The target is a bacterial protein containing DUF497.

Target sequence: MLFLYHLDVEFEFDPQKNETNKEKHSIDFETVKKLWAGFSVEFAVEHPIENRFAIIGKIEGKFYTAIYTLREERIRIISCRRSRTKEIKLYEKNFQKTKNT

Starting nanobody, numbered sequentially rather than by an antibody scheme: QVQLQQSGGGLVQAGGSLRLSCAASGRLSPNGYVGWFRQAPGKEREFVGGIRLVFGGTTYADSVRGRFTISRDDAKATVYLQMNSLKPEDTAVYYCATGNFGIVDLGEGDADIWGQGTQVTVSS

Computed backbone of the complex, before any changes:
């Protein structure tokens, strides 16, 4: 099968982690899906067991950084918090490349 | 490994339209992203726009917003760049690009796989 044709990428997450994240960081993982809907910056995150990724973006004017992994054909959201200053700077550096000179 | 084959392009008068195609020969990761970039002679390569496989979310450079549209045909494994209201300053070689594992950093050139490039020339 040699196509682009996963028409709908599916998400998953641990419901207990979702509740804990909502309590600690005031955002649930359903809302975190919005990070994939617009401009975002991603990079690989070192982890001893699996390939993990960070995604940095804006949701309702606020910067969030989520950690996720791939499980088969699904995106598994692991955690999400407000972005740190260096993550915001990385986002802004890359966002500048959407600007004209 | 995914390969990207570009098609379309050519010479068009200002105000005209062109559609570029970027056909993938393999499977992109679920978190995949296909970006469009362009490079005019003597200038640095610049971001034009891109599309995520997740939700089909699009992003555009300000210089093309409202004139260019990115879409996809998943059955054909192809991403399109529809360019309308073309201007002489749009003249460039256009590239599509993606990452091997779907990790995309629009600004850092994290894309590992690039199409061969397609010349677009807009005459006044």
């Amino acid at each position: 099968m040699l196509f682009l044709y996963h028409l709908d990428v599916e998400f998953e997450f641990d419901p207990q982690k979702n509740e804990t994240n909502k309590e600690k960081h005031s955002i649930d993982f359903e809302t975190v899906k919005k990070l994939w809907a617009g401009f975002s910056v991603e990079f690989a995150v070192e982890h001893p067991i699996e390939n993990r990724f960070a995604i940095i973006g804006k949701i309702e004017g606020k910067f969030y950084t989520a950690i996720y992994t791939l499980r088969e054909e699904r995106i598994r959201i692991i955690s999400c918090r407000r972005s740190r200053t260096k993550e915001i700077k990385l986002y802004e550096k890359n966002f500048q490349k959407t600007k004209n000179t | 490994q995914v390969q990207l084959q570009q098609s379309g392009g050519g010479l068009v008068q200002a105000g005209g339209s062109l559609r570029l195609s970027c056909a993938a020969s393999g499977r992109l990761s679920p978190n995949g992203y296909v970006g469009w970039f362009r490079q005019a002679p003597g200038k640095e390569r610049e971001f034009v726009g891109g599309i995520r496989l997740v939700f089909g979310g699009t992003t555009y450079a300000d210089s093309v917003r409202g004139r260019f549209t990115i879409s996809r045909d998943d059955a054909k494994a192809t991403v399109y760049l529809q360019m309308n209201s073309l201007k002489p300053e749009d003249t460039a070689v256009y590239y599509c690009a993606t990452g091997n594992f779907g990790i995309v950093d629009l600004g850092e050139g994290d894309a590992d796989i690039w199409g061969q490039g397609t010349q677009v020339t807009v005459s006044s």

All structures and binding effects described here are computed, and none is measured.

## Step 1: G26T/T59V/V104A/D105F

The binder's CDR2 residue Thr59 rests on target Phe39, while Gly26 (CDR1), Val104 and Asp105 (CDR3) graze target Leu2, Glu42 and Asn94, respectively. The binder bearing G26T/T59V/V104A/D105F is predicted to engage the target far less tightly than the starting design, which remains the baseline. No reliable pose emerges, so the responsible mutation cannot be identified.

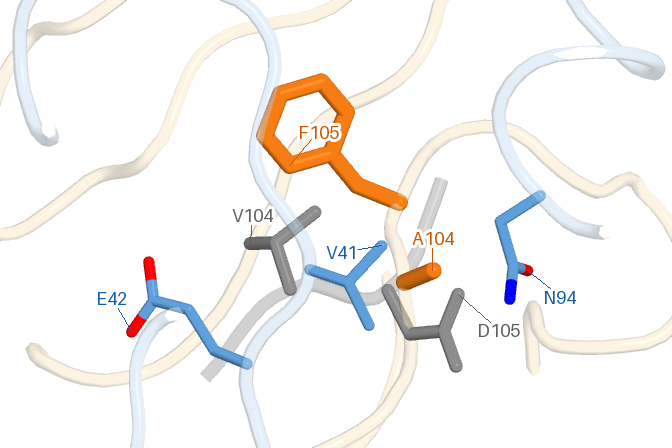
D105F and V104A near target Val41, Glu42 and Asn94, with old side chains in gray, new ones in orange and target residues in blue. Only one of the repeated predictions is pictured each time, with dashes for its possible hydrogen bonds; some don't hold up in repeat predictions, and the text doesn't count them.

## Step 2: S29T/N100R

Neither Ser29 in CDR1 nor Asn100 in CDR3 holds a steady contact with the target. The S29T/N100R variant is expected to associate more readily and becomes the baseline. Thr29 only brushes target Leu70 and Arg100 finds no stable partner, so the contacts leave the gain unexplained.

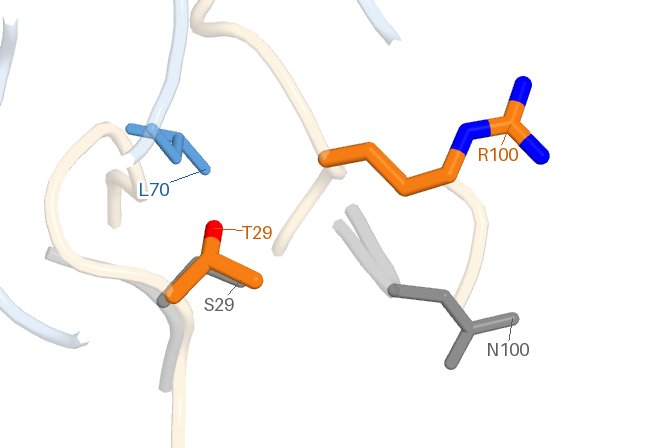
S29T and N100R, shown with target Leu70.

## Step 3: N31V/G102H/D110T

CDR1 Asn31 hydrogen-bonds to target Tyr68 and lies against Tyr68 and Leu70. In CDR3, Gly102 skims target Glu42 and Asp110 has no lasting contact. According to the prediction, N31V/G102H/D110T binds far worse than the baseline and is discarded. Its placement is uncertain, but valine cannot form the side-chain hydrogen bonds of asparagine, which may contribute.

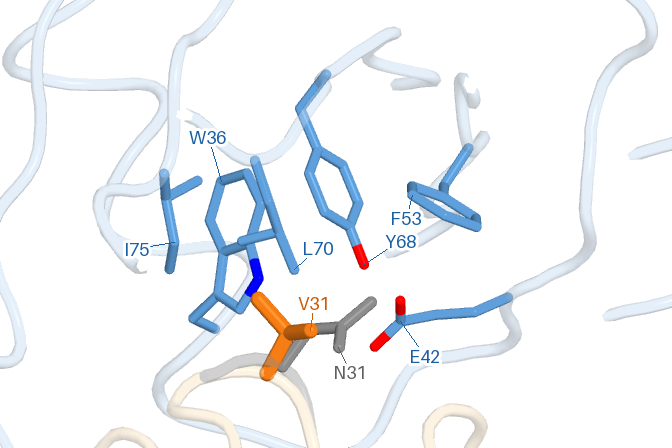
N31V beside target Tyr68 and Leu70.

## Step 4: V54I/L106P

CDR2 Val54 sits against target Val9, Phe11 and Trp36. CDR3 Leu106 contacts target Phe39 and Lys97, with a backbone hydrogen bond to Asn94. The binder bearing V54I/L106P is modelled to engage less tightly, and the baseline stands.

The pose shifts, Ile54 trades target Val9 for Ile75, and Pro106 loses its contacts. Proline's lack of a backbone NH or isoleucine's extra bulk could be responsible, despite a new salt bridge from binder Glu108 to target Lys93.

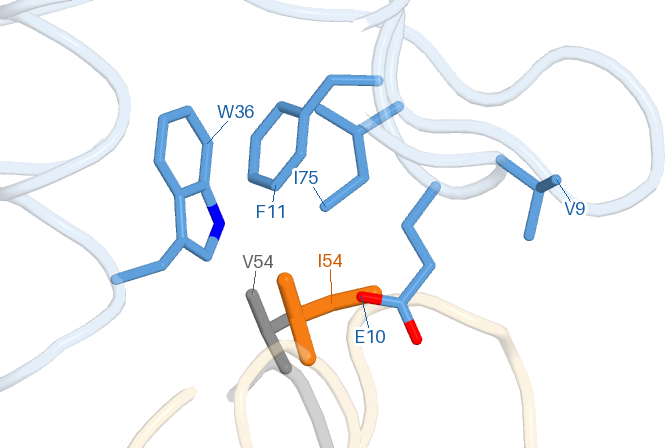
V54I among target Val9, Phe11, Trp36 and Ile75.

## Step 5: R52Y/L53S/G57H/G102F

CDR2 Arg52 hydrogen-bonds to target Ser40 and forms a salt bridge with Glu42. The binder's Leu53, Gly57 and Gly102 touch the target only lightly. R52Y/L53S/G57H/G102F is computed to associate far less readily and is dropped. No dependable pose is found; removing the positive charge beside target Glu42 is one plausible cause.

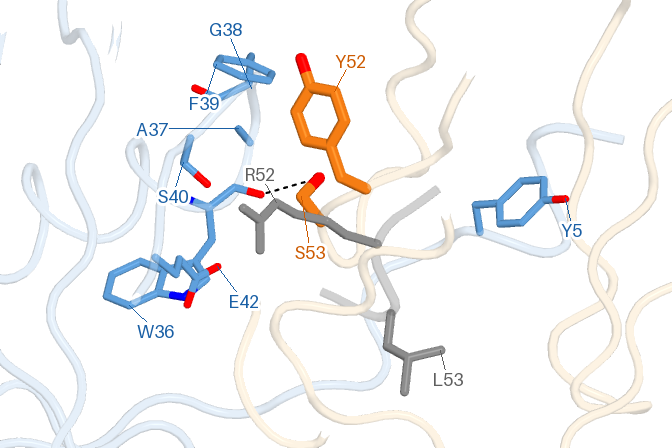
R52Y and L53S, shown with target Tyr5, Trp36, Ser40 and Glu42.

## Step 6: G26I/L53Y/T59S

Binder Gly26 and Leu53 graze the target's N-terminal segment, and Thr59 leans on target Phe39. By the prediction, G26I/L53Y/T59S binds worse than the baseline, which is retained. Ile26 and Tyr53 make only glancing contacts, with target Phe3 and Val9. Ser59 loses Phe39, perhaps because it lacks threonine's methyl group.

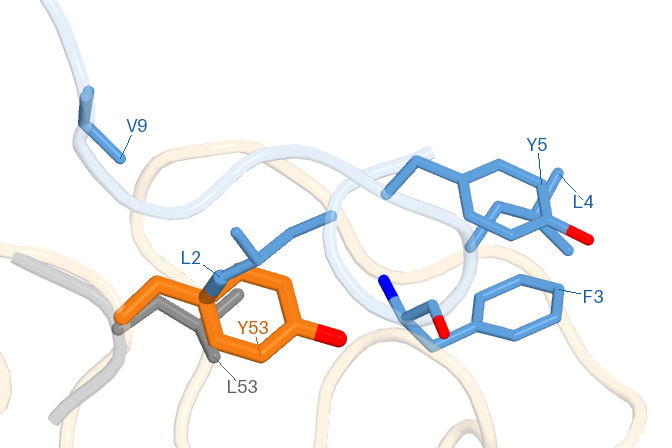
L53Y near target Leu4, Tyr5 and Val9.

## Step 7: D105A/G107I

In CDR3, Asp105 makes a backbone hydrogen bond to target Asn94 and a salt bridge with Lys97, which Gly107 just reaches. The binder bearing D105A/G107I is predicted to engage more tightly and becomes the baseline.

In a shifted pose, Ala105 has no steady contact, while Ile107 lies against target Thr98 and Thr101. Binder Val104 settles on target Asn94, and Arg52 hydrogen-bonds to the backbone of target Trp36 and Gly38. These gains apparently outweigh the lost salt bridge and lost contacts from binder Phe47, Thr59 and Asp62.

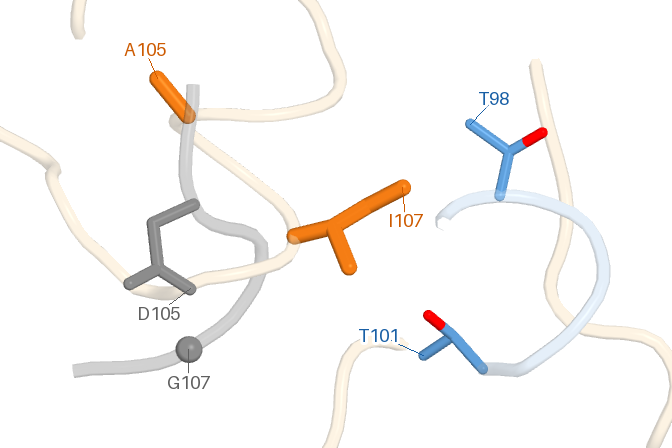
G107I and D105A with target Thr98 and Thr101, the old binder laid onto the new pose.

## Step 8: R27S/L53T/F55R/F101W

CDR1 Arg27 forms a salt bridge with target Glu73, and Leu53 skims target Leu7 and Val9. CDR2 Phe55 nestles among target Phe11, Lys33, Trp36 and Ala37, while CDR3 Phe101 covers target Glu42, Phe43, Ala44 and Phe53. R27S/L53T/F55R/F101W is expected to associate far less readily and is set aside. The model cannot place it reliably. A charge in the largely hydrophobic Phe55 site is probably costly, though the other mutations may matter too.

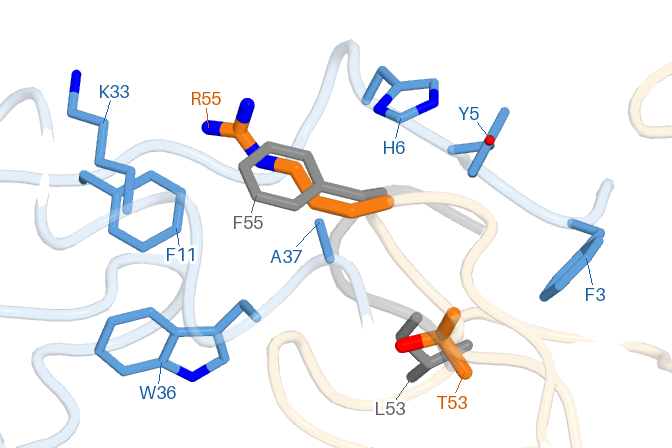
F55R and L53T, shown with target Phe11, Lys33, Trp36 and Ala37.

## Step 9: R27H/F55D/F101H

Binder Arg27, Phe55 and Phe101 hold the same salt bridge and aromatic contacts as before. According to the prediction, R27H/F55D/F101H binds far worse, leaving the baseline unchanged. Again no trustworthy pose results. Together with step 8, this suggests that at least one of these residues is hard to replace.

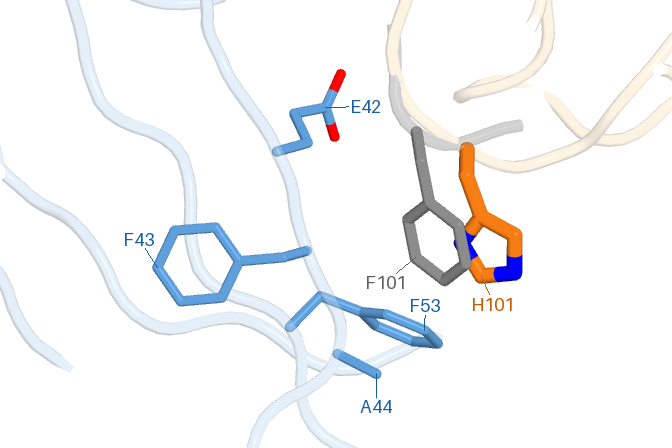
F101H with target Glu42, Phe43, Ala44 and Phe53, the variant laid onto the earlier design's pose.

## Step 10: P30A/F55Y

CDR1 Pro30 touches target Val9, Leu70 and Glu73, and Phe55 occupies its site by target Trp36. The binder bearing P30A/F55Y is modelled to engage far less tightly and is not kept. Tyr55 preserves the phenylalanine's contacts, while Ala30 loses target Leu70. That modest change hardly explains so large a decline; a more flexible loop or a poorly accommodated hydroxyl might.

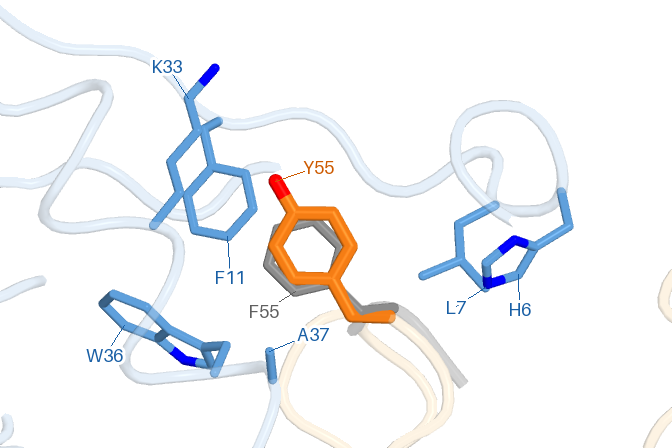
F55Y among target Phe11, Lys33, Trp36 and Ala37.

## Step 11: P30G/L53R/V104I

Binder Pro30 has the contacts just described, Leu53 is peripheral, and Val104 rests on target Phe39, Asn94 and Lys97. P30G/L53R/V104I is computed to associate far less readily, so the baseline holds. There is no reliable pose to inspect, but glycine may loosen a loop that proline restrains.

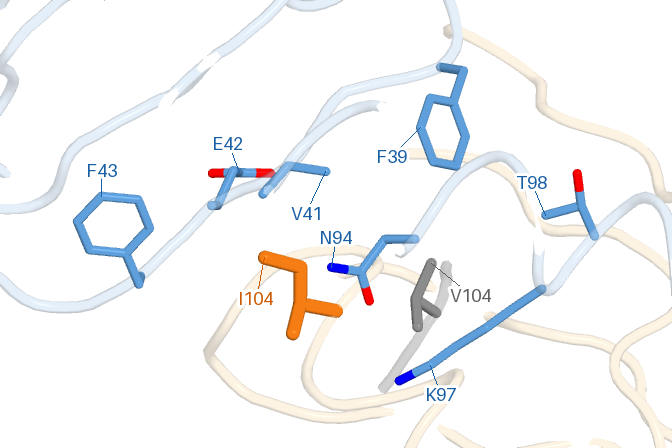
V104I near target Phe39, Asn94 and Lys97.

## Step 12: P30M/E108D

Binder Pro30 still lies against target Val9, Leu70 and Glu73, and CDR3 Glu108 forms a salt bridge with target Lys97. The prediction has P30M/E108D binding far worse, and it is discarded.

Asp108 keeps the salt bridge, but the pose shifts, Met30 retains only target Glu73, and binder Val54 loses target Phe11. Smaller and larger replacements of Pro30 have now accompanied steep declines, which points to its ring, although none is tested alone.

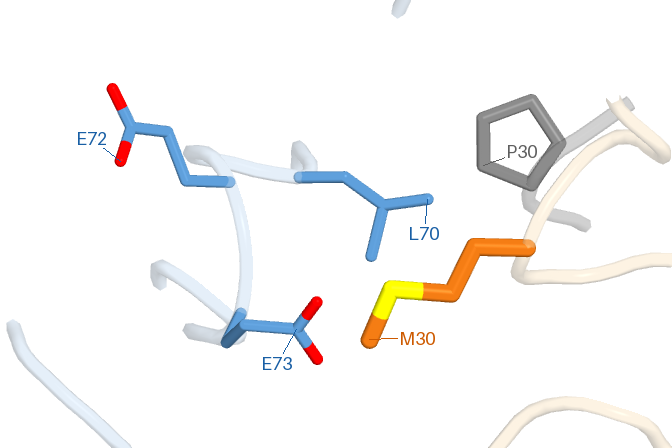
P30M with target Leu70, Glu72 and Glu73, the old binder laid onto the new pose.

## Step 13: R52K/G57A/V104P

Binder Arg52 hydrogen-bonds to target Ser40 and the backbone of Trp36 and Gly38, and pairs with Glu42. Gly57 has no steady contact, while Val104 touches target Phe39, Asn94 and Lys97. The binder bearing R52K/G57A/V104P is predicted to engage more tightly and becomes the baseline.

Lys52 keeps the hydrogen bonds without the salt bridge, and Ala57 sets its methyl against target Ala37. The pose shifts, restoring framework contacts from Phe47 and Asp62 to target Thr98. Pro104 has no steady contact, so any benefit from it may lie in shaping CDR3.

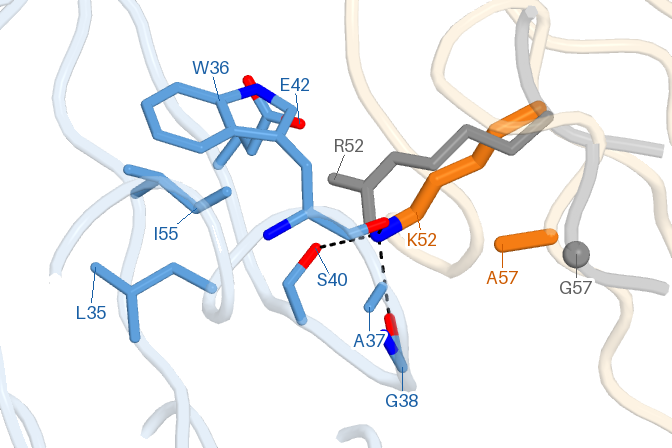
R52K and G57A near target Trp36, Ala37, Gly38, Ser40 and Glu42.

## Step 14: V54I/A57P/P104V

Binder Val54 contacts target Val9, Phe11 and Trp36, Ala57 meets target Ala37, and Pro104 has no regular partner. V54I/A57P/P104V is expected to associate far less readily and is dropped.

Ile54 exchanges target Phe11 for Ile75, Pro57 additionally reaches Gly38, and Val104 touches Val41 and Asn94. Binder Lys52 regains its salt bridge but loses its hydrogen bond to target Trp36. The larger residues may unseat CDR2.

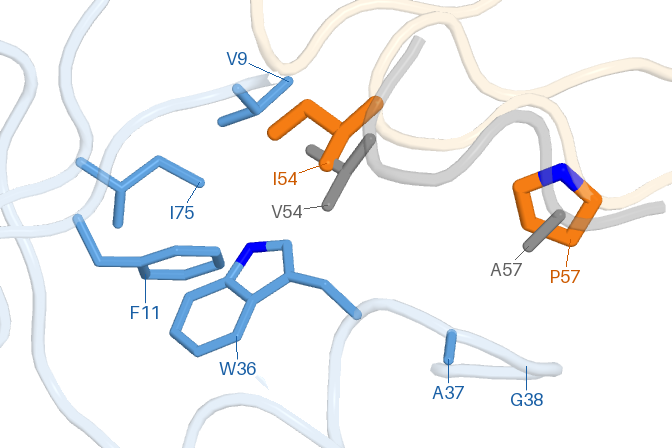
V54I and A57P with target Val9, Phe11, Trp36, Ala37, Gly38 and Ile75.

## Step 15: V54I/A57V/A105D/E108G

Binder Val54 and Ala57 sit as before, Ala105 lacks a steady contact, and Glu108 grazes target Leu90. According to the prediction, V54I/A57V/A105D/E108G binds worse, and the baseline stays.

Ile54 reaches target Ile75 but loses Phe11 and Trp36, while Val57 adds Gly38. Asp105 only skims target Asn94, and Gly108 has no stable contact. Binder Lys52 again loses its bond to Trp36, consistent with a crowded CDR2.

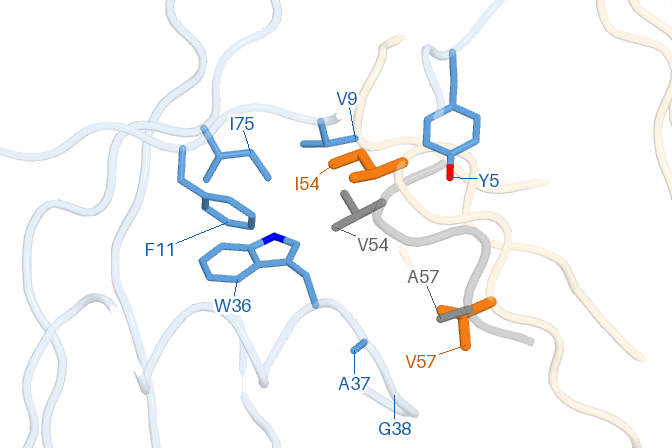
V54I and A57V with target Val9, Phe11, Trp36, Ala37, Gly38 and Ile75.

## Step 16: G102L/L106F/I107G/A111V

In CDR3, Leu106 brushes target Asn94 and Ile107 rests on Lys97, while Gly102 and Ala111 have no steady contacts. The binder bearing G102L/L106F/I107G/A111V is modelled to engage more tightly and becomes the baseline.

Phe106 lies against target Phe43 and Leu90, a hydrophobic surface suited to an aromatic ring and the likeliest source of the gain. Gly107 only grazes Lys97, and Leu102 and Val111 find no partners. Framework Ala61 and Ser63 gain contacts with target Thr101.

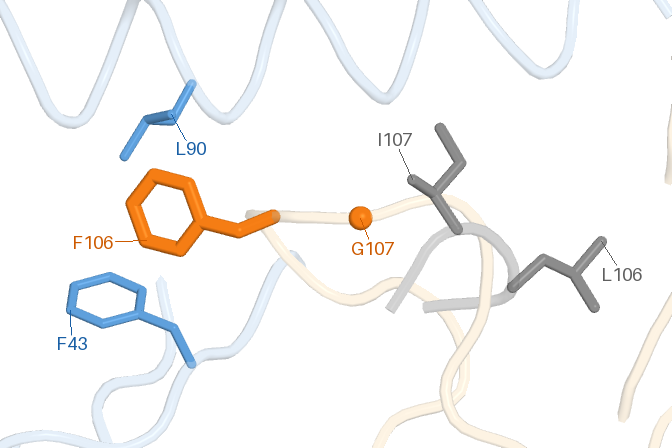
L106F and I107G with target Phe43 and Leu90, the old binder laid onto the new pose.

## What the target favors

The best design is that of step 16, carrying S29T/R52K/G57A/N100R/G102L/V104P/D105A/L106F/A111V. It is predicted to bind far better than the starting nanobody, with a confidently modelled interface.

Final sequence: QVQLQQSGGGLVQAGGSLRLSCAASGRLTPNGYVGWFRQAPGKEREFVGGIKLVFGATTYADSVRGRFTISRDDAKATVYLQMNSLKPEDTAVYYCATGRFLIPAFGEGDVDIWGQGTQVTVSS

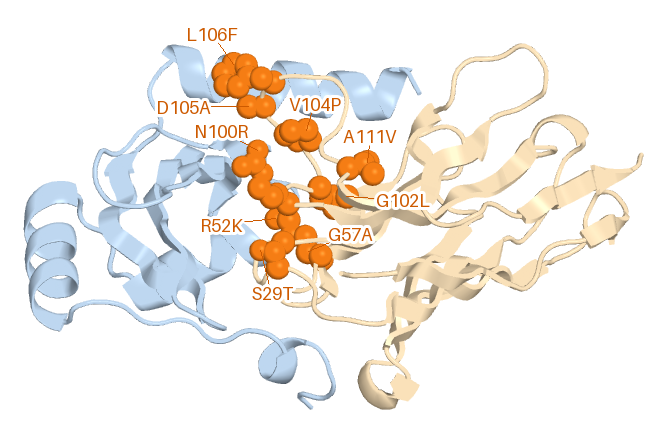
The final complex, with the target in pale blue, the binder in pale orange and side chains that differ from the start as orange spheres.

Because mutations always come in groups, individual preferences are inferences. In CDR1, the predictions favor Arg27 opposite target Glu73, a rigid Pro30 against target Leu70, and Asn31 hydrogen-bonding to target Tyr68. In CDR2, they favor a positive hydrogen-bond donor at 52 near target Ser40, compact Val54 and aromatic Phe55 against target Phe11 and Trp36, a small Ala57 on target Ala37, and Thr59 on target Phe39.

In CDR3, they favor aromatic rings at 101 and 106 against target Phe43. Binder Ile103 and Ala105 form backbone hydrogen bonds with target Glu42, and framework Asp62 pairs with target Lys99.

The predictions weigh against replacing binder Pro30, enlarging Val54 or Ala57, and placing a charge or hydroxyl at 55. Salt bridges to target Glu42 and Lys97 appear dispensable, provided that hydrophobic packing and hydrogen bonds to the target's backbone are maintained.